# Minibinder mutations against a redoxin domain-containing protein

The target is a redoxin domain-containing protein from Flavobacteriia.

Target sequence: MQPTKLDKQLFLELIHDFENLRQWVYKGNKPAIIHFTAEWCAPCNEMRERLQKLAVEYNGAVEFYEVNVDEEEELAIEFGIVNIPSVLFIPEHGEPMMQPGPVAEQVLKGVIDKVLLELFRSAG

Starting minibinder: GIFDEEKYLIIIPSNIDEEDQELFFELIKKLNPESRKEAYEAYERYKKTGDKKEYIKKLKEVLKKLQ

Here is the predicted structure of the unmutated complex.
């Protein structure tokens, strides 16, 4: 399962309308993760693989997206992206959280389980 | 842009042990505007020095204040 690719228009429709709102107002009804990436970014390949696995594991509970910073320069500027990979964690309610740099899979799962979903999960 | 690093940035250090990860998840959930500013200032120093151990130590101090 692959993260959904966002362009500016989809971002405004699905995530947050930064053209009309000055404060963060998340439009989705589930927590989300956005991976800011580019084709030239070698460590992003590993991040993409981790997020593809998690997209299967959390299907229906967490939405997974990616933004190509070379294609979506305005989004990169709006989020102040200076380094890639960068990961934006979006809770259903409250403020988003940006993590620059690669994130280990167990850390991603921890944020999803304990911060975004706030639940106990048993590994099968 | 819409992103003010002081307001929204979190930094999870890579290659930290499980106990430190759990403390960091607690910190993320408890941050308020004042503690976000302290965490951001610690990150700015970490960007300049590369000293991960000192950064983790500072984050633990911030979390202790929140309890």
């Amino acid at each position: 399962m692959q993260p959904t690719k966002l362009d500016k228009q989809l971002f405004l429709e699905l995530i947050h309308d930064f053209e009309n709102l000055r404060q963060w107002v998340y439009k989705g009804n589930k927590p989300a993760i956005i991976h800011f990436t580019a084709e030239w970014c070698a460590p992003c390949n590993e991040m993409r693989e981790r997020l593809q696995k998690l997209a299967v594991e959390y299907n229906g509970a967490v939405e997974f997206y990616e933004v190509n910073v070379d294609e979506e320069e305005e989004l990169a500027i709006e989020f102040g992206i200076v380094n890639i990979p960068s990961v934006l964690f979006i809770p259903e309610h409250g403020e988003p959280m940006m993590q620059p740099g690669p994130v280990a899979e167990q850390v991603l799962k921890g944020v999803i389980d304990k911060v975004l979903l706030e639940l106990f999960r048993s590994a099968g | 842009g819409i992103f003010d690093e002081e307001k929204y940035l979190i930094i999870i250090p890579s290659n930290i042990d499980e106990e430190d990860q759990e403390l960091f998840f607690e910190l993320i959930k408890k941050l308020n505007p004042e503690s976000r500013k302290e965490a951001y200032e610690a990150y700015e120093r970490y960007k300049k020095t590369g000293d991960k151990k000192e950064y983790i130590k500072k984050l633990k101090e911030v979390l202790k204040k929140l309890q």

All structures and binding effects described here come from computation rather than measurement.

## Y8F + F25H + Y43K

The binder's Tyr8 hydrogen-bonds to the target's Glu95, Phe25 rests on target Gly110, Val111, Lys114 and Val115, and Tyr43 makes no lasting contact. In this variant, predicted binding is weaker than in the starting design, which remains the incumbent. No reliable pose emerges. Losing a hydroxyl or putting a polar ring against valines could each contribute.

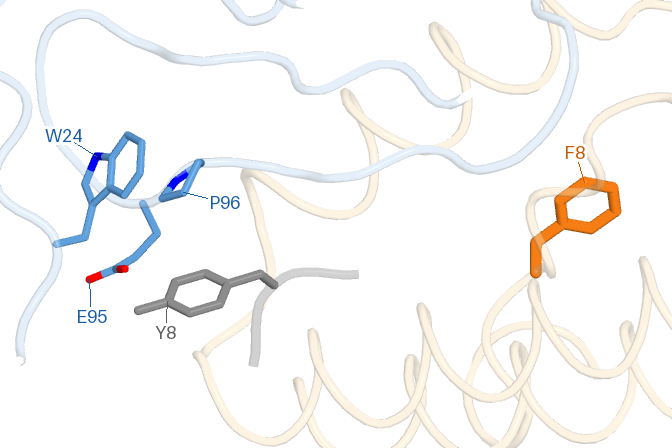
Y8F, overlaid on the earlier pose, near target Trp24, Glu95 and Pro96, with the old side chain gray, the new one orange and the target blue. These views use one predicted model apiece and draw its polar contacts as dashes; some don't hold up in repeat predictions, and the text doesn't count them.

## F25L

This mutation alters only the binder ring lying on target Val111 and Val115. F25L makes for a worse predicted binder and is dropped. The model cannot place it with confidence. Leucine is still hydrophobic, so the site probably needs the ring's size or flat face too.

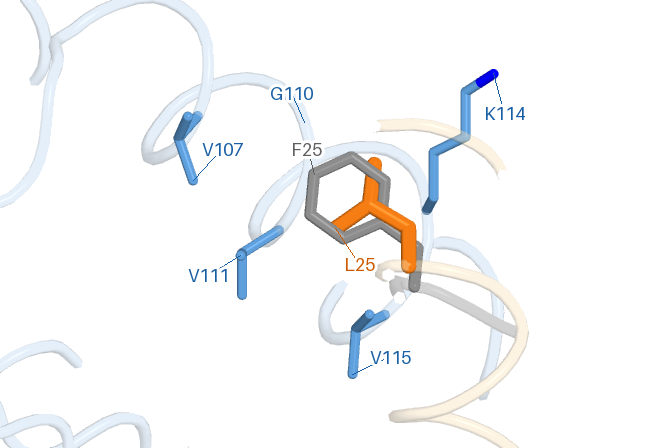
F25L with target Val107, Gly110, Val111, Lys114 and Val115.

## I2F + I11G + E22V

In the binder's opening loop, Ile2 contacts target Phe18, Glu78 and Phe79, and Ile11 contacts Pro100. On its first helix, Glu22 forms a salt bridge with target Lys114. It would seem that these mutations leave predicted affinity higher, and the variant becomes the incumbent.

Phe2 meets target His16, Phe18 and Trp24, an aromatic cluster that plausibly suits another ring. Gly11 makes little contact, Val22 trades the salt bridge for target Val107 and Gly110, and Phe25 now reaches target Phe89 and Gln99. No mutation can be credited alone.

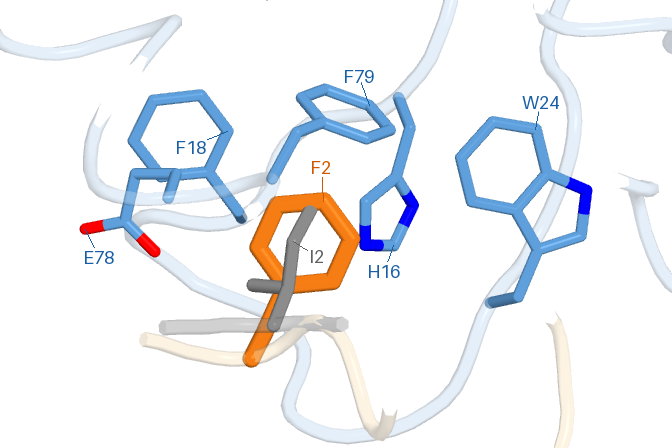
I2F with target His16, Phe18, Trp24, Glu78 and Phe79.

## V22T

The binder's Val22 lies against target Val107 and Gly110. Relative to the incumbent, V22T seems to leave modelled complex formation about the same, and is not kept. The pose shifts and Thr22 has no steady partner, while binder Ile12 gains target Gln99 and Val107, perhaps compensating.

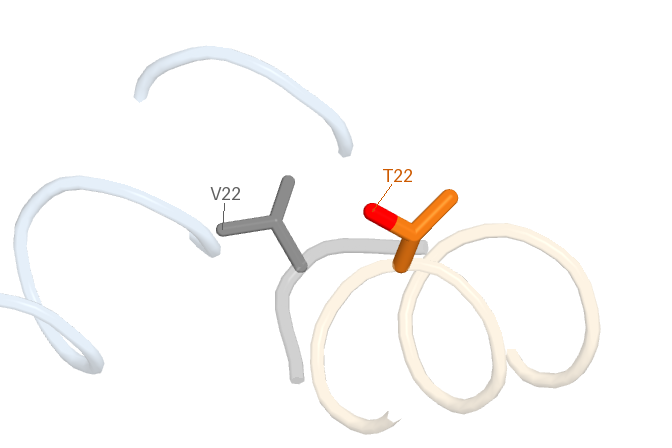
V22T, with the old binder overlaid on the new pose and no target residue near enough to draw.

## F25H

The binder's Phe25 now sits among target Phe89, Gln99, Val107 and Val111. In the F25H variant, predicted binding is far weaker than in the incumbent, which stays. There is no dependable pose. Histidine is aromatic but smaller and more polar, probably a poor match for this largely nonpolar site.

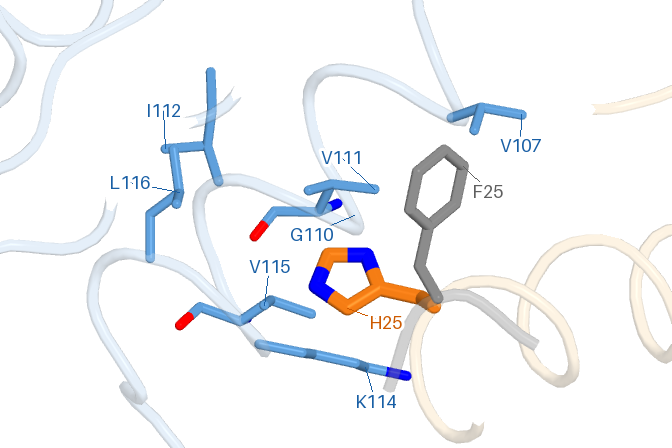
F25H, overlaid on the earlier pose, near target Val107, Val111, Lys114 and Val115.

## G1A

The binder's Gly1 only grazes target Glu78. G1A makes for an essentially unchanged binder in the prediction and is not adopted. Ala1 is just as peripheral, so its methyl apparently adds little, although binder Phe3 gains target His16 and Trp24.

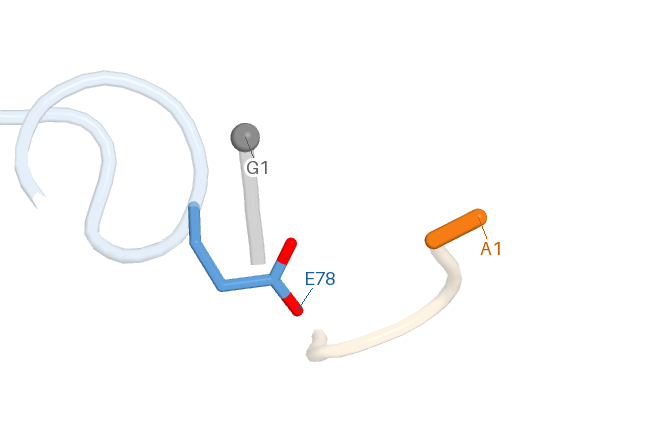
G1A beside target Glu78, with the old binder overlaid on the new pose.

## F3K + I12H + V22N

The binder's Phe3 contacts target Phe79 and Met98, Ile12 makes a backbone hydrogen bond to Gln99, and Val22 touches Val107 and Gly110. These mutations appear to leave predicted affinity much lower, so the incumbent stands. No trustworthy pose results. Each replaces a hydrophobic side chain with a polar one, and burying Lys3's charge could be costly, but their effects cannot be separated.

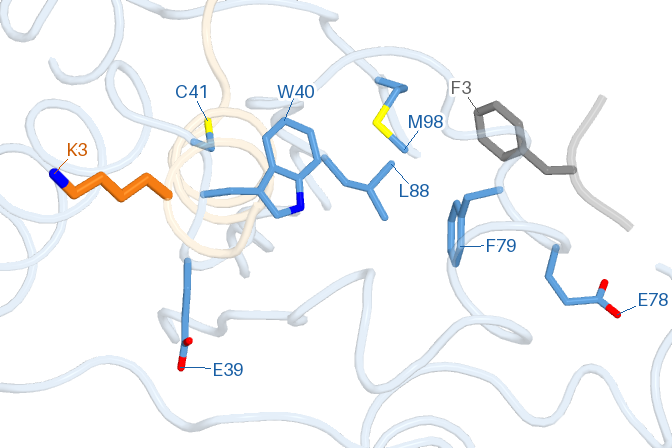
F3K, overlaid on the earlier pose, with target residues including Glu78, Phe79, Leu88 and Met98.

## L9Q

The binder's Leu9 rests on target Met98 and Pro100. L9Q seems to leave modelled complex formation unaffected and is set aside. Gln9 retains Met98 and hydrogen-bonds to the target backbone at Phe79 and Gly80, which may offset the lost nonpolar contact.

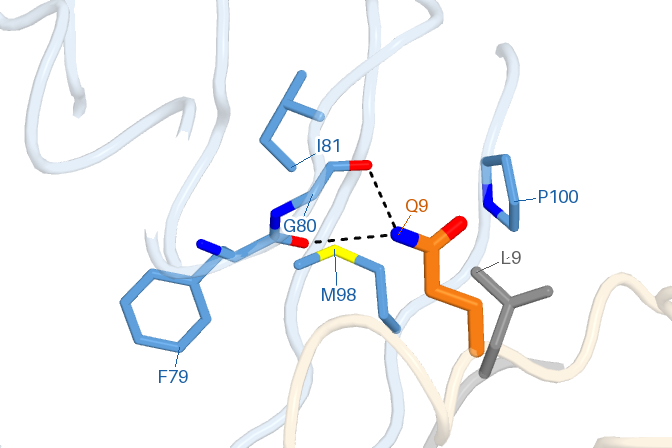
L9Q with target Phe79, Gly80, Met98 and Pro100.

## G1N + E5K + L9E

The binder's Gly1 and Glu5 merely brush target Glu78 and Gly80, respectively, while Leu9 lies on Met98 and Pro100. In this variant, predicted binding is stronger than in the incumbent, which it replaces.

Asn1 hydrogen-bonds to the target backbone at Ile77 and Glu78, and Lys5 does so at Gly80. Glu9 keeps only Pro100. Both new bonding side chains are donors suited to exposed carbonyls and may anchor the loop, though neither is tested alone.

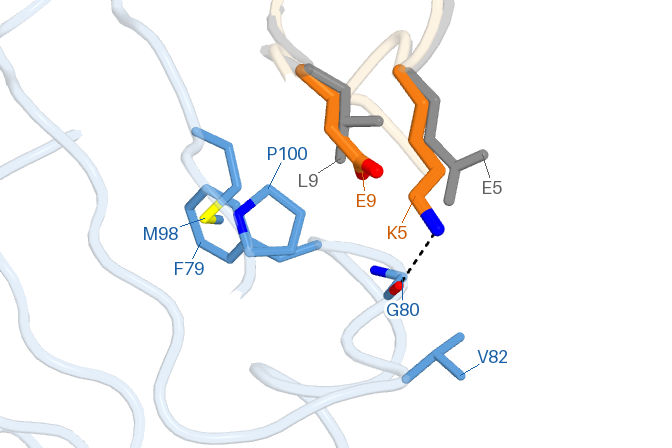
E5K and L9E with target Phe79, Gly80, Val82, Met98 and Pro100.

## E26A

The binder's Glu26 leans on target Lys114. E26A makes for a binder predicted to be about as good, and is not carried forward. Ala26 only skims target Val115, suggesting that the contact with the lysine contributes little.

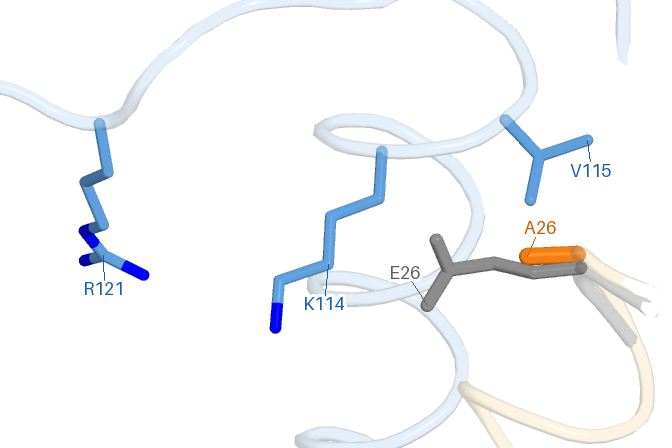
E26A with target Lys114, Val115 and Arg121.

## E9M + G11N + E26V

The binder's Glu9 contacts target Pro100, Gly11 grazes Gln99, and Glu26 contacts Lys114. It would seem that these mutations leave predicted affinity lower, and they are discarded. Met9 adds target Met98, while Asn11 and Val26 hardly engage. The contacts do not explain the decline.

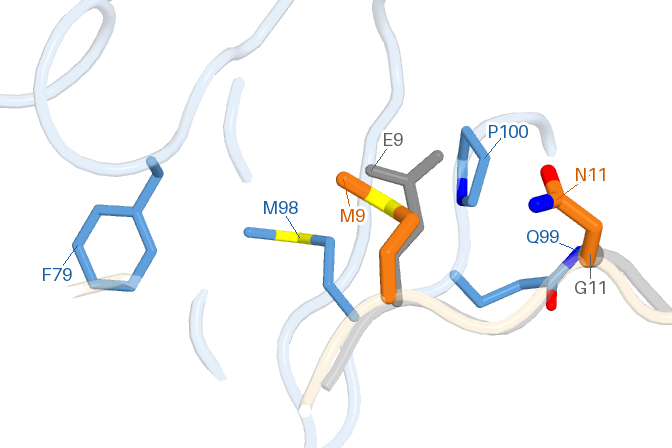
E9M and G11N with target Phe79, Met98, Gln99 and Pro100.

## Y8F + E18R + Q21E

The binder's Tyr8 lies on target Glu95 and Pro96, with a backbone hydrogen bond to Met98. Its helix residues Glu18 and Gln21 both touch target Val107. Relative to the incumbent, the variant seems to strongly disfavor modelled complex formation and is dropped. Its placement is uncertain. Tyr8 has no side-chain hydrogen bond in this incumbent, so the missing hydroxyl is no obvious explanation, and the altered helix charges may matter.

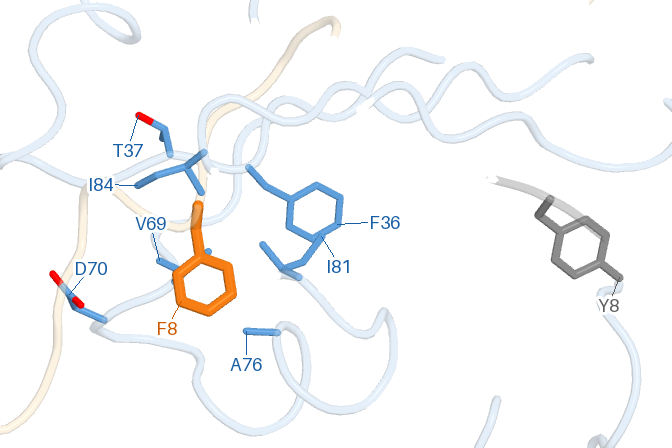
Y8F, overlaid on the earlier pose, with target residues including Phe36, Val69, Ile81 and Ile84.

## K29A

The binder's Lys29, on the first helix, touches target Val115. In the K29A variant, predicted binding is stronger, making it the new incumbent. Ala29 meets target Phe120, binder Lys30 reaches Leu119, and Tyr8 regains its hydrogen bond to Glu95. A small, uncharged, helix-favoring residue probably fits this nonpolar patch more easily than lysine.

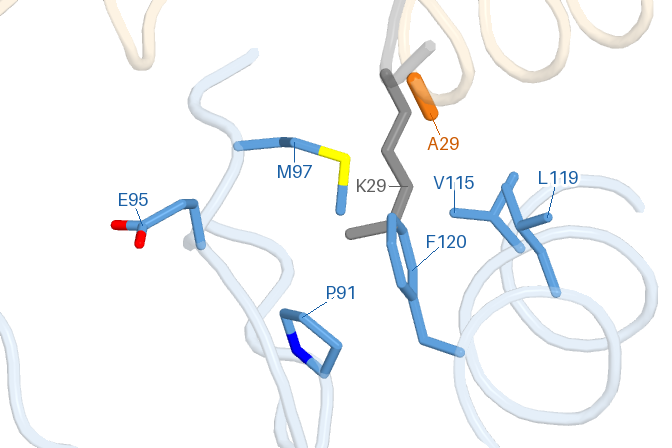
K29A with target Met97, Val115, Leu119 and Phe120.

## F25Y

The binder's Phe25 at this point contacts target Phe89, Met97, Val111 and Val115. F25Y makes for a better predicted binder and takes over as incumbent. Tyr25 keeps the first three, gains Val107 and hydrogen-bonds to Gln99, although the binder's contacts with Leu119 and Phe120 lapse. Unlike leucine or histidine, tyrosine preserves the six-membered ring, and its polar tip finds a partner, which likely explains the gain.

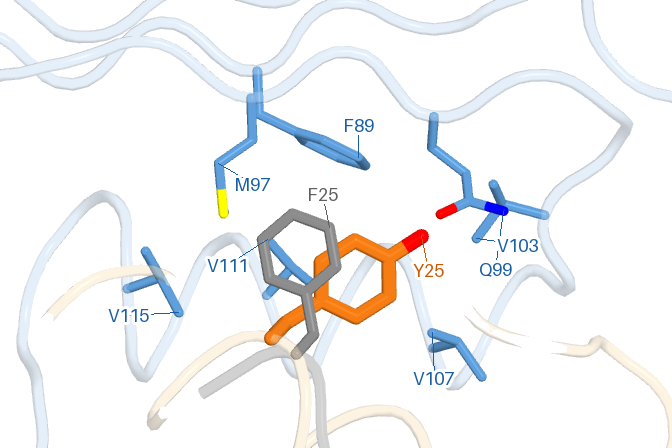
F25Y with target Phe89, Met97, Gln99, Val107 and Val111.

## F2A + I12L + E18F

The binder's Phe2 nestles among target Phe11, His16, Phe18, Trp24, Glu78 and Phe79. Ile12 bonds through its backbone to target Gln99, and Glu18 touches Val107. These mutations appear to leave predicted affinity far lower, and the incumbent holds.

Ala2 keeps only a backbone hydrogen bond to target Glu78, and Leu12 loses the bond to Gln99. The binder's new Phe18 spreads over target Ala104, Gln106 and Val107, evidently without compensating. Vacating the aromatic cluster is a plausible cause, though it is not isolated.

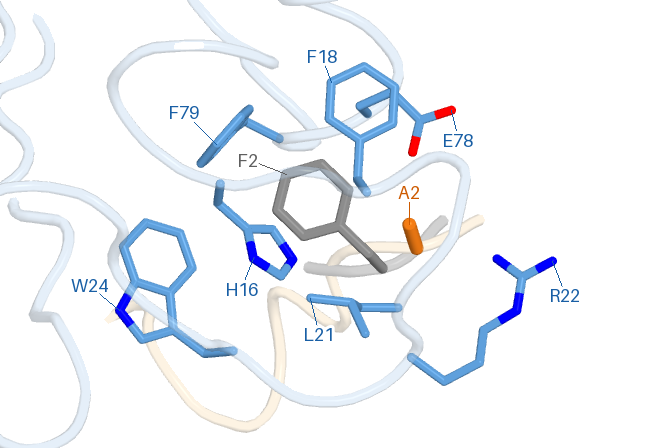
F2A with target His16, Phe18, Trp24, Glu78 and Phe79.

## F2V + Y8L + Y43F

The binder's Phe2 occupies that same cluster, Tyr8 hydrogen-bonds to target Glu95, and Tyr43, on the second helix, grazes Pro100. Relative to the incumbent, this variant seems to disfavor modelled complex formation and is not kept.

Val2 only brushes target Arg22. Leu8 retains Pro96 and the backbone bond to Met98 but loses Glu95, while Phe43 settles on Pro100. The two lost rings probably outweigh that added contact.

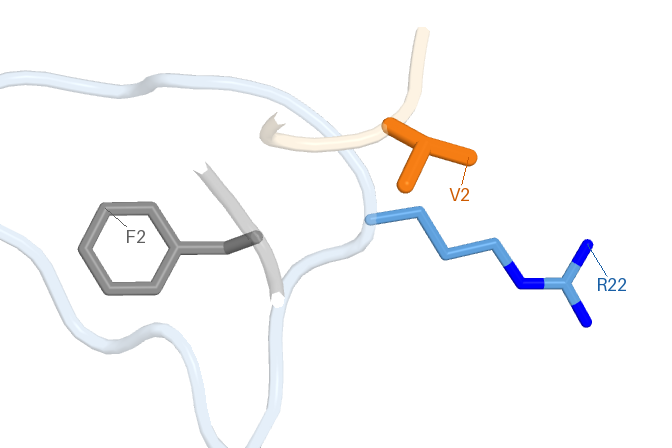
F2V near target Arg22, with the old binder overlaid on the new pose.

## What the target wants

The best design overall carries G1N + I2F + E5K + L9E + I11G + E22V + F25Y + K29A. It is predicted to bind far better than the start, with a confidently modelled interface.

Final minibinder: NFFDKEKYEIGIPSNIDEEDQVLFYELIAKLNPESRKEAYEAYERYKKTGDKKEYIKKLKEVLKKLQ

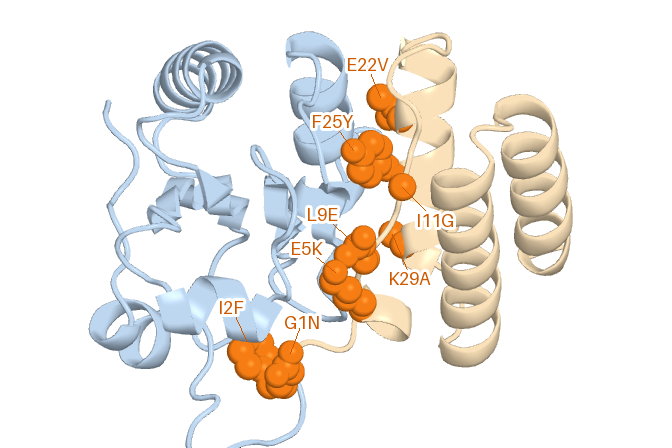
The final complex, with the target pale blue, the binder pale orange and the side chains that differ from the start as orange spheres.

The predictions favor two aromatic anchors on the binder. The clearest is position 25, where tyrosine covers target Phe89, Met97, Val107 and Val111 and hydrogen-bonds to Gln99. The other is Phe2, in the target cluster around Phe18 and Trp24, although it only ever changes alongside other residues.

Between them, the modelled binder loop is held by Phe3 on target Phe79, Leu88 and Met98, by Tyr8 at Glu95, and by backbone hydrogen bonds from Tyr8 and Ile10 to Met98 and from Ile12 to Gln99. The predictions also favor alanine over lysine at binder position 29 and, more tentatively, hydrogen-bond donors at 1 and 5. Positions 9, 22 and 26 each tolerate a change of polarity.

They argue against leucine or histidine at 25. On evidence from combined mutations only, they also discourage shrinking Phe2, replacing Tyr8, or making positions 3, 12 and 22 polar together.